Engineer: The site on the integrase SAM-like N-terminal domain-containing protein from Gammaproteobacteria poses a mixed chemical problem: its helices and loops present oily and aromatic side chains alongside acidic ones. A binder has to displace water from both kinds of surface, and ours is a nanobody of 118 residues.

The target sequence is: MSTAVALDECQPGLSVDLAEAVKHQHLSARTIHTYQHWITQYLAYYDLRSPRYLSESNVKEFLRYLVKNMSLSRARLNQAREALLFLYEKVLKKPLKRTEIVPKDS

The starting nanobody is: EVQLVESGGGLVQPGGSLRLSCAASGFIIGLRAMSWVRQAPGKGLEWIGRINIFGFTDYNPSLQSLVTISRDNSKNTLYLQMNSLRAEDTATYYCARNKGNTYLMLYWGQGTTVTVSS

The two are predicted to dock like this:
Amino acid sequence: MSTAVALDECQPGLSVDLAEAVKHQHLSARTIHTYQHWITQYLAYYDLRSPRYLSESNVKEFLRYLVKNMSLSRARLNQAREALLFLYEKVLKKPLKRTEIVPKDS
Amino acid sequence: EVQLVESGGGLVQPGGSLRLSCAASGFIIGLRAMSWVRQAPGKGLEWIGRINIFGFTDYNPSLQSLVTISRDNSKNTLYLQMNSLRAEDTATYYCARNKGNTYLMLYWGQGTTVTVSS
Repeated sequence: MSTAVALDECQPGLSVDLAEAVKHQHLSARTIHTYQHWITQYLAYYDLRSPRYLSESNVKEFLRYLVKNMSLSRARLNQAREALLFLYEKVLKKPLKRTEIVPKDS
Repeated sequence: EVQLVESGGGLVQPGGSLRLSCAASGFIIGLRAMSWVRQAPGKGLEWIGRINIFGFTDYNPSLQSLVTISRDNSKNTLYLQMNSLRAEDTATYYCARNKGNTYLMLYWGQGTTVTVSS
């Protein structure tokens, strides 16, 4: 069962929308793979529900879960964050507020 | 179509070990939280443990020293390793797919029966 099947279970046409957004942004193959991974993990965390019902609070919860439970490096956590920003900004056209999902002390 | 099929049950002597399998079809097992549950004859359901999408496990405290849940994503299969089995571990063992990151179990297999007897 492919990533495309999982994405389309969430929302019909999502895999196509992702593919088009990736193409328009001229992303490297490595970046594409990383984004597909984190987007799929995020949606799976929320039971493959449509991302249109998810918001900044859901992204923040997912990232905090990764920090608490996965011992991710800062670089890998940043990759997850950037993948989810890409999902909302470029695929869903529903930009997130960066300050709501970045754990900064400023 | 979501299907879960347990196997590996049977007769085992007290003190023995057994590994149960749960073959999943119709979904990717690594993208779902999964549980094992058992039901002894004439008793209610007893939750054994859960593995989440990241591979973290948590267990019923009364069973934690006796069981280990694992999975093989390349085979789309969930496992339950049981050790130091006793007569009270005689039960039908079920695998189930959880709703999201919760303990609510939405899809169940038909079960596999384990009998611990000398």

Analyst: Every structure and binding effect we discuss is a computational prediction, with no measurement behind it. Residues are numbered sequentially along each chain, without an antibody scheme. Each candidate makes one change to the incumbent, the best binder design so far.

Engineer: Take serine in place of Phe54, in the binder's CDR2 loop. The ring rests against the target's Phe62, Tyr65, Leu66 and Met70. Is predicted binding gained or reduced?

Analyst: Greatly reduced, and the candidate has no reliable placement on the target. Serine is small and polar, so it probably leaves that hydrophobic patch uncovered. The starting design remains the incumbent.

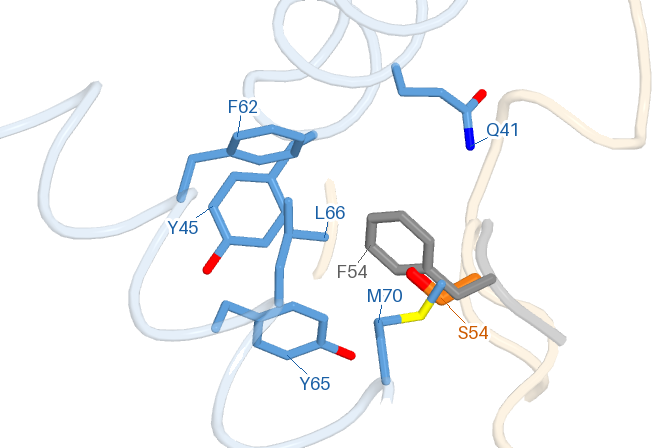
Serine (orange) in place of Phe54 (gray), overlaid on the incumbent's pose, with target residues in blue, including Phe62, Tyr65, Leu66 and Met70. The close-ups each come from a single predicted structure, whose polar contacts are dashed; the text goes by what most predictions agree on, which may be fewer bonds.

Engineer: In CDR3, the backbone of Gly100 hydrogen-bonds to the target's Asp47. Suppose I say tyrosine in place of Gly100 would impair recognition. True?

Analyst: True, predicted recognition is impaired, and the binding geometry becomes uncertain. The loop may need glycine's small size or backbone freedom to reach that aspartate.

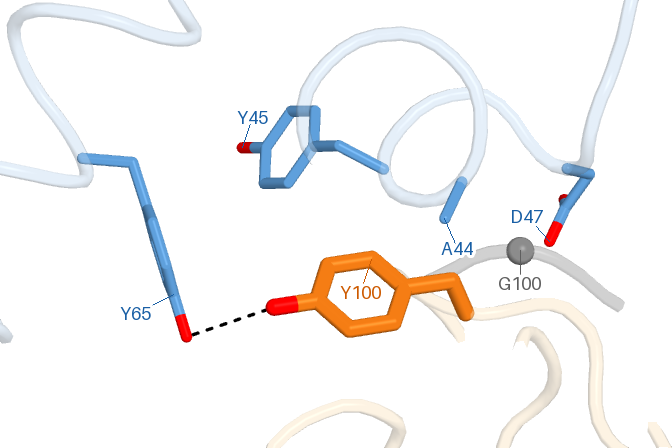
Tyrosine in place of Gly100, with the target's Ala44, Tyr45, Asp47 and Tyr65.

Engineer: Tyrosine in place of Phe54 keeps the ring that meets the target's Phe62, Tyr65, Leu66 and Met70. True or false: it would favor binding.

Analyst: False; it is expected to disfavor binding strongly, and no trustworthy pose emerges. The added hydroxyl may lack room or a hydrogen-bond partner among those side chains.

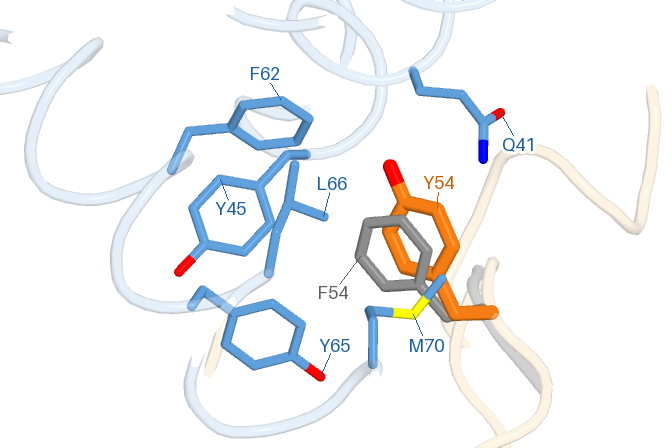
Tyrosine in place of Phe54, overlaid on the incumbent's pose, with the target's Phe62, Tyr65, Leu66 and Met70.

Engineer: Asn52 in CDR2 hydrogen-bonds to the target's Tyr65. Is isoleucine in place of Asn52 better, worse or the same for binding?

Analyst: Worse, as modelled, with no dependable arrangement of the complex. Isoleucine's side chain cannot form a hydrogen bond, and its branching may also sit badly in the loop.

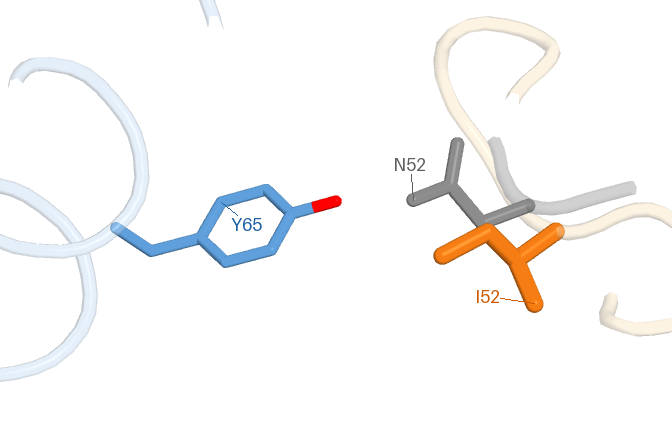
Isoleucine in place of Asn52, with the target's Tyr65.

Engineer: Arg32 in CDR1 forms salt bridges with the target's Glu9 and Asp47, hydrogen-bonds to that aspartate's backbone and leans on the target's Leu48. Does tyrosine in place of Arg32 gain or lose affinity?

Analyst: It loses a great deal of predicted affinity, and its position on the target is unresolved. A neutral ring presumably cannot replace a positive group spanning two carboxylates.

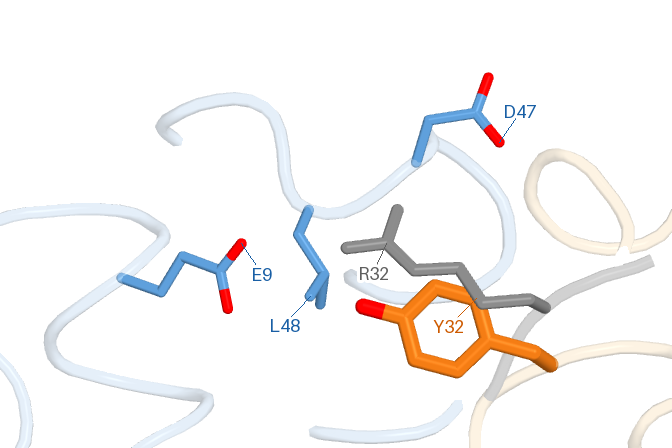
Tyrosine in place of Arg32, with the target's Glu9, Asp47 and Leu48.

Engineer: At that same link to the target's Glu9 and Asp47, is binding gained or reduced with histidine in place of Arg32?

Analyst: Computed binding is sharply reduced, without a credible pose. Histidine is shorter and mostly uncharged at neutral pH, so it likely lacks both the reach and the charge.

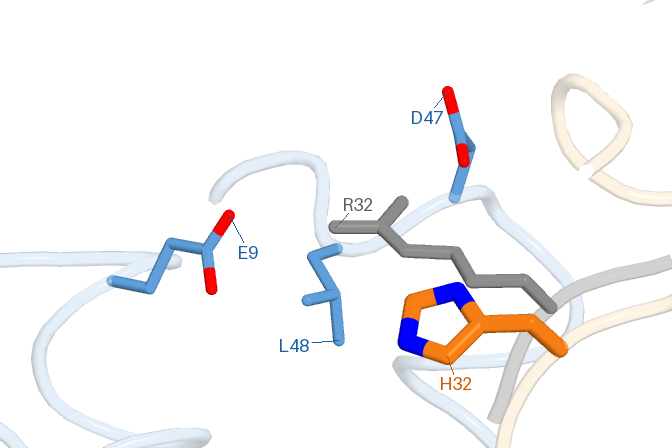
Histidine in place of Arg32, with the target's Glu9, Asp47 and Leu48.

Engineer: Ile53 in CDR2 lies against the target's Ala44 and Tyr45. Tryptophan in place of Ile53 would impair recognition: true?

Analyst: Not true; predicted recognition stays about steady. Tryptophan keeps both contacts, presses against the target's Gln41 and hydrogen-bonds to its side chain and backbone. Meanwhile the binder's Leu31 trades the target's Ala44 for Ala6. The added contacts bring no clear advantage, so Ile53 stays.

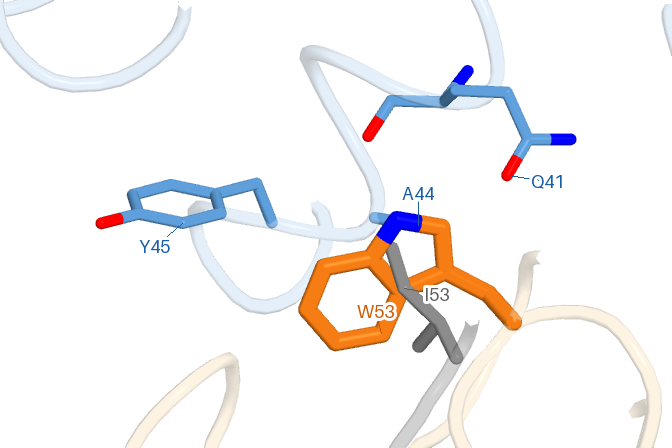
Tryptophan in place of Ile53, with the target's Gln41, Ala44 and Tyr45.

Engineer: True or false: leucine in place of Phe54, whose ring covers the hydrophobic patch around the target's Leu66, would favor binding.

Analyst: False; it is predicted to disfavor binding, and its contacts cannot be assigned with confidence. Leucine is oily, but probably fills the space less well than a broad, flat ring.

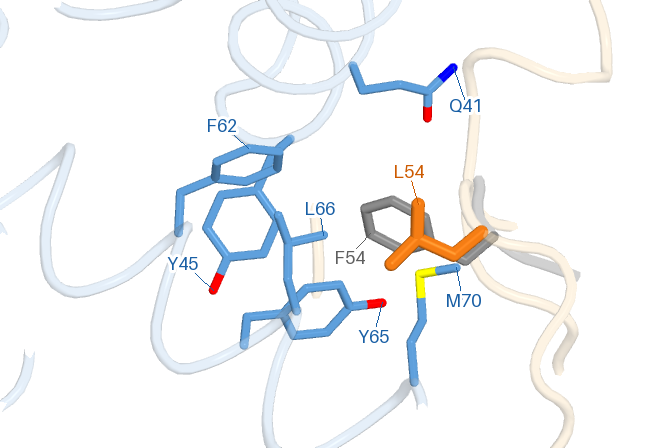
Leucine in place of Phe54, with the target's Phe62, Tyr65, Leu66 and Met70.

Engineer: Asn101 in CDR3 touches the target's Tyr45. Is leucine in place of Asn101 better, worse or the same as the incumbent?

Analyst: About the same in predicted binding. Leucine touches that tyrosine too, suggesting that either a polar or an oily side chain of this size serves. The change is not kept.

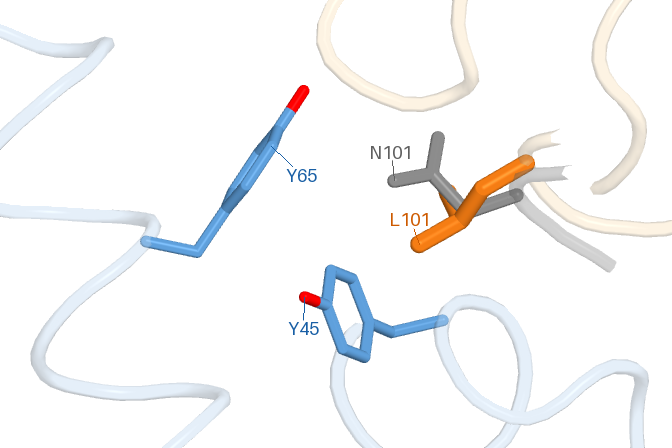
Leucine in place of Asn101, with the target's Tyr45 and Tyr65.

Engineer: Consider lysine in place of Gly100, where the backbone bonds to the target's Asp47. Explain whether it gains or loses affinity.

Analyst: It loses affinity in the prediction, and no settled pose appears. A positive charge near an aspartate sounds attractive, but with tyrosine also unfavorable, the likelier issue is having a large side chain here.

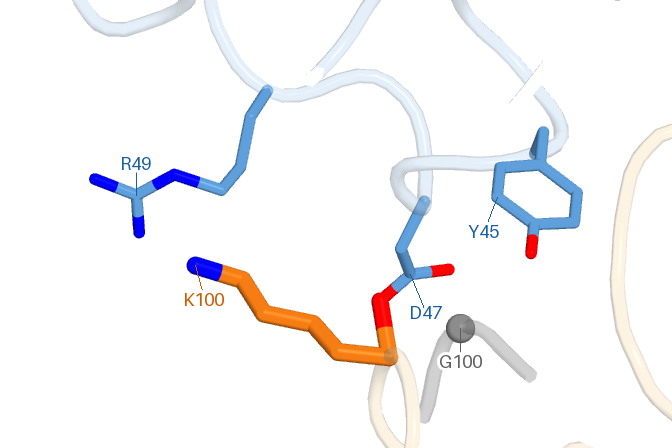
Lysine in place of Gly100, with the target's Tyr45, Asp47 and Arg49.

Engineer: Gly26 in CDR1 only grazes the target's Met1. Is binding gained or reduced with lysine in place of Gly26?

Analyst: Neither; modelled binding is essentially unchanged. The lysine finds no lasting partner, although the binder's Asn101 picks up a hydrogen bond to the target's Tyr65. This position seems peripheral, and Gly26 stays.

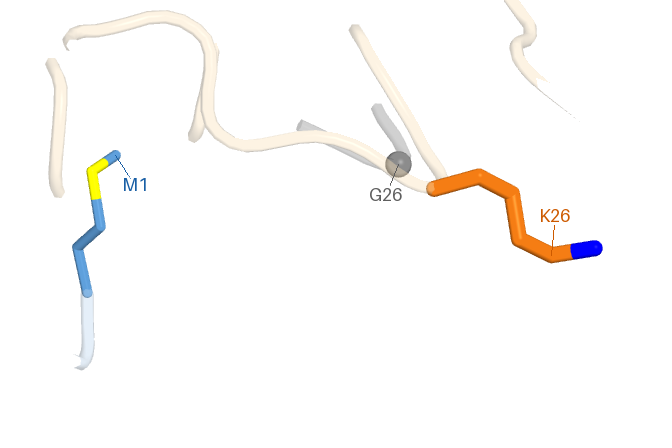
Lysine in place of Gly26, with the target's Met1.

Engineer: Valine in place of Phe54 removes the ring from the target's Phe62, Tyr65, Leu66 and Met70. Is it true that recognition would be impaired?

Analyst: True, according to the prediction, which offers no firm placement. Like leucine, valine keeps the hydrophobic character but is probably too small to span the patch.

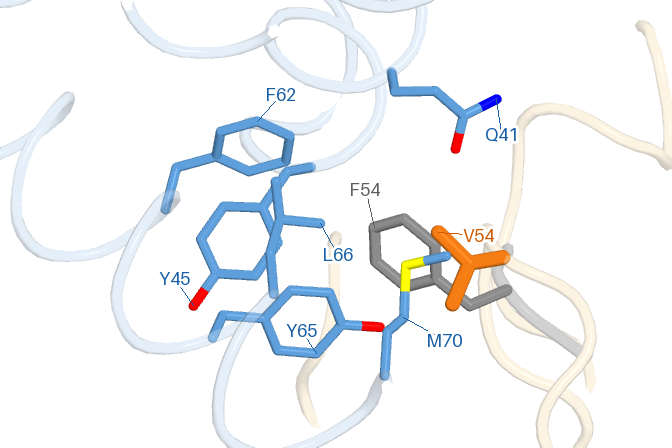
Valine in place of Phe54, with the target's Phe62, Tyr65, Leu66 and Met70.

Engineer: True or false: valine in place of Ile53, shortening the side chain that meets the target's Ala44 and Tyr45, would favor binding.

Analyst: False; computed binding weakens and the pose is in doubt. Losing even one carbon may loosen the fit against that helix.

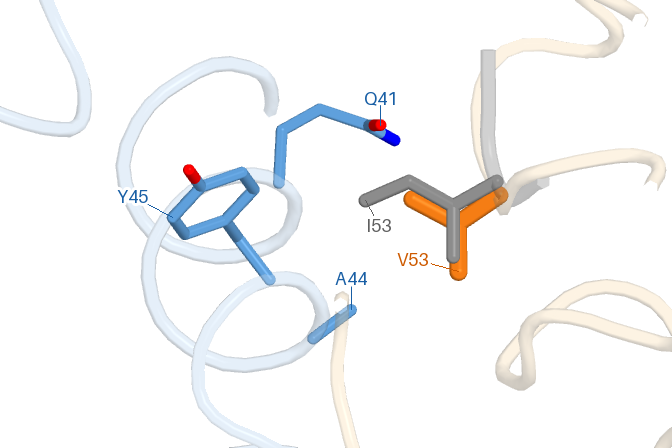
Valine in place of Ile53, with the target's Gln41, Ala44 and Tyr45.

Engineer: What about aspartate in place of Phe54, at the contact with the target's Phe62, Tyr65, Leu66 and Met70? Better, worse or the same?

Analyst: Far worse for predicted binding, with no convincing complex. Burying a carboxylate against oily groups is costly, which likely compounds the loss of the ring.

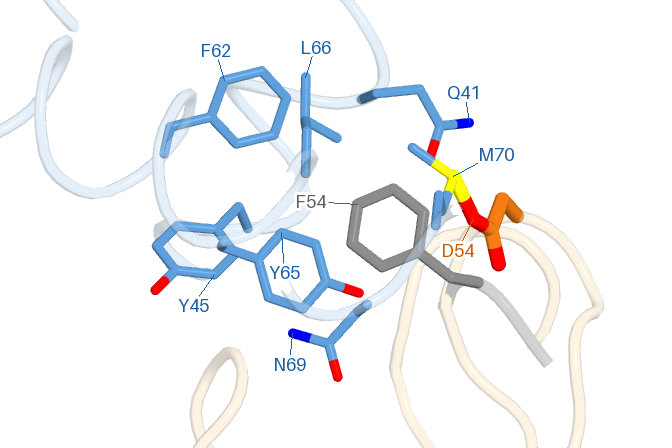
Aspartate in place of Phe54, with the target's Phe62, Tyr65, Leu66, Asn69 and Met70.

Engineer: Gly30 in CDR1 has no consistent contact with the target. Does glutamate in place of Gly30 gain or lose affinity?

Analyst: It gains predicted affinity and becomes the incumbent. Glu30 has no consistent contact either, but the binder's Lys99 now meets the target's Asp47, and the binder's Asn101 hydrogen-bonds to the target's Tyr65. That bond also appears with Lys26, without benefit, so the contacts do not clearly explain the gain. An indirect effect on loop shape is possible.

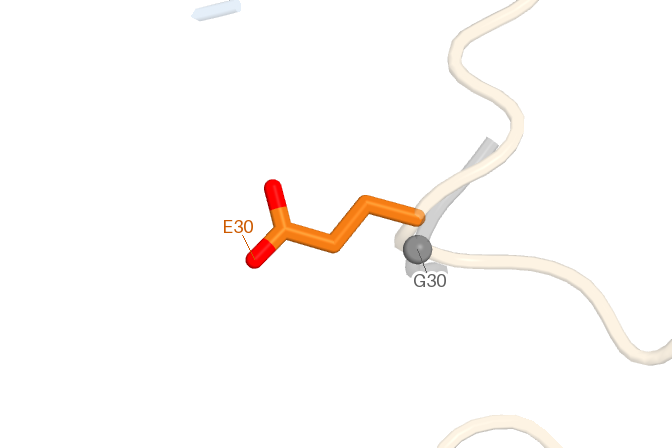
Glutamate in place of Gly30, with no target residue near enough to be drawn.

Engineer: With Glu30 carried forward, the binder's Phe54 contacts the target's Gln41 and Tyr45 as well as Phe62, Tyr65, Leu66 and Met70. Is binding gained or reduced with asparagine in place of Phe54?

Analyst: Heavily reduced in the prediction, leaving no reliable pose. As with serine and aspartate, a small polar group seems a poor match for this largely nonpolar pocket.

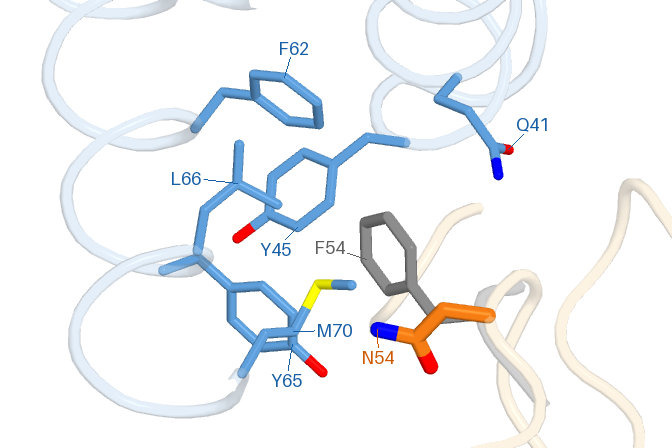
Asparagine in place of Phe54, overlaid on the incumbent's pose, with the target's Gln41, Tyr45, Phe62, Tyr65, Leu66 and Met70.

Engineer: Leu31 in CDR1 sits against the target's Thr40 and Ala44. Phenylalanine in place of Leu31 would impair recognition. True?

Analyst: Not true; predicted recognition improves greatly, and this candidate becomes the incumbent. Phe31 contacts the target's Ser2, Thr3, Ala6 and Thr40. The binder's Ile28 also gains the target's Ser2 and Val5, and the binder's Ile53 gains the target's Gln41. The larger ring plausibly bridges the N-terminal helix and the helix bearing Thr40, helping its neighbors settle.

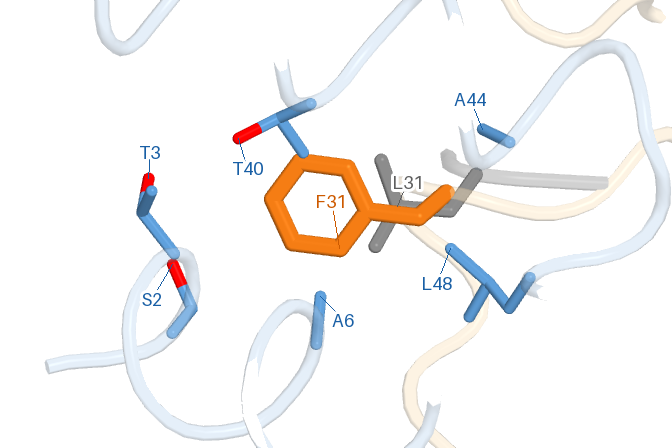
Phenylalanine in place of Leu31, with the target's Ser2, Thr3, Ala6, Thr40, Ala44 and Leu48.

Engineer: The incumbent now holds Glu30 and Phe31, and its Arg32 still pairs with the target's Glu9 and Asp47. True or false: threonine in place of Arg32 would favor binding.

Analyst: False; it is expected to disfavor binding severely, and the pose is undetermined. Short, neutral threonine cannot make those salt bridges, and the added packing next door apparently does not compensate.

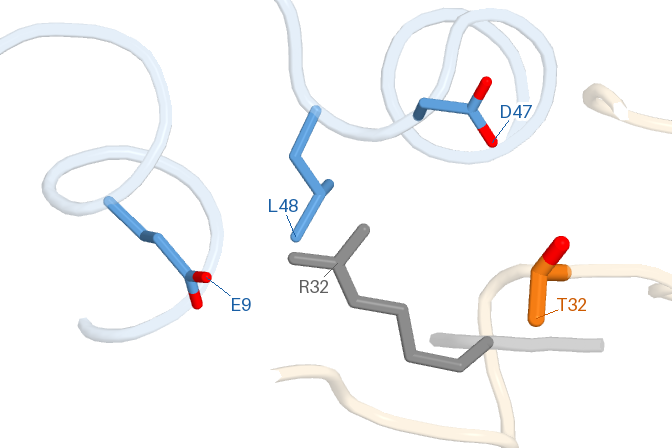
Threonine in place of Arg32, with the target's Glu9, Asp47 and Leu48.

Engineer: The binder's Ile53 now rests on the target's Gln41, Ala44 and Tyr45. Is tyrosine in place of Ile53 better, worse or the same?

Analyst: Much worse in computed binding, with no secure placement. Bulk alone is a poor explanation, since tryptophan is tolerated in the starting design. Tyrosine's shape or hydroxyl could matter, as could the presence of Glu30 and Phe31; the contacts do not settle it.

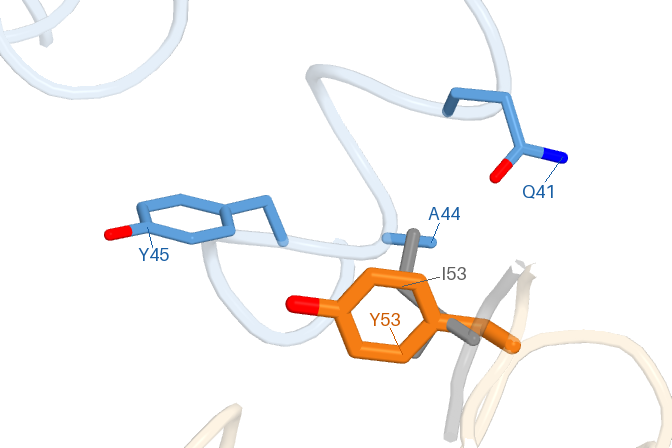
Tyrosine in place of Ile53, with the target's Gln41, Ala44 and Tyr45.

Engineer: Which design ranks best overall?

Analyst: The one with glutamate in place of Gly30 and phenylalanine in place of Leu31. Its predicted binding is far better than the starting design's, though confidence in the interface is moderate. In this complex, Glu30 hydrogen-bonds to the target's Ser2.

Its sequence is: EVQLVESGGGLVQPGGSLRLSCAASGFIIEFRAMSWVRQAPGKGLEWIGRINIFGFTDYNPSLQSLVTISRDNSKNTLYLQMNSLRAEDTATYYCARNKGNTYLMLYWGQGTTVTVSS

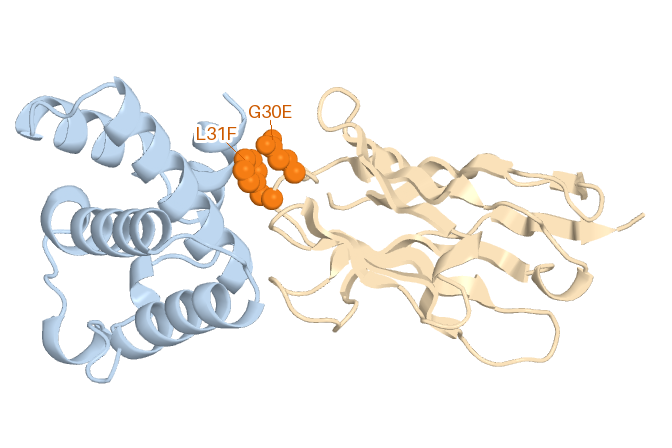
The whole final complex, with the target pale blue, the binder pale orange and the changed side chains, Glu30 and Phe31, as orange spheres.

Engineer: So what does this target want from a binder?

Analyst: The predictions favor two anchors. One is phenylalanine at binder position 54, against the target's Phe62, Tyr65, Leu66 and Met70. Smaller oily residues do worse there, and polar ones, even tyrosine, do far worse. The other is arginine at binder position 32, with the length and charge to join the target's Glu9 and Asp47; tyrosine, histidine and threonine all fall well short.

Around those anchors, they favor phenylalanine at 31 to reach the target's N-terminal helix, and glutamate at 30, for less certain reasons. They favor keeping isoleucine at 53, where tryptophan is tolerated in the starting design but valine and tyrosine are best avoided. They also weigh against large side chains in place of the binder's Gly100 and against isoleucine in place of its Asn52. Binder positions 26 and 101 look more permissive, on the evidence of one change each.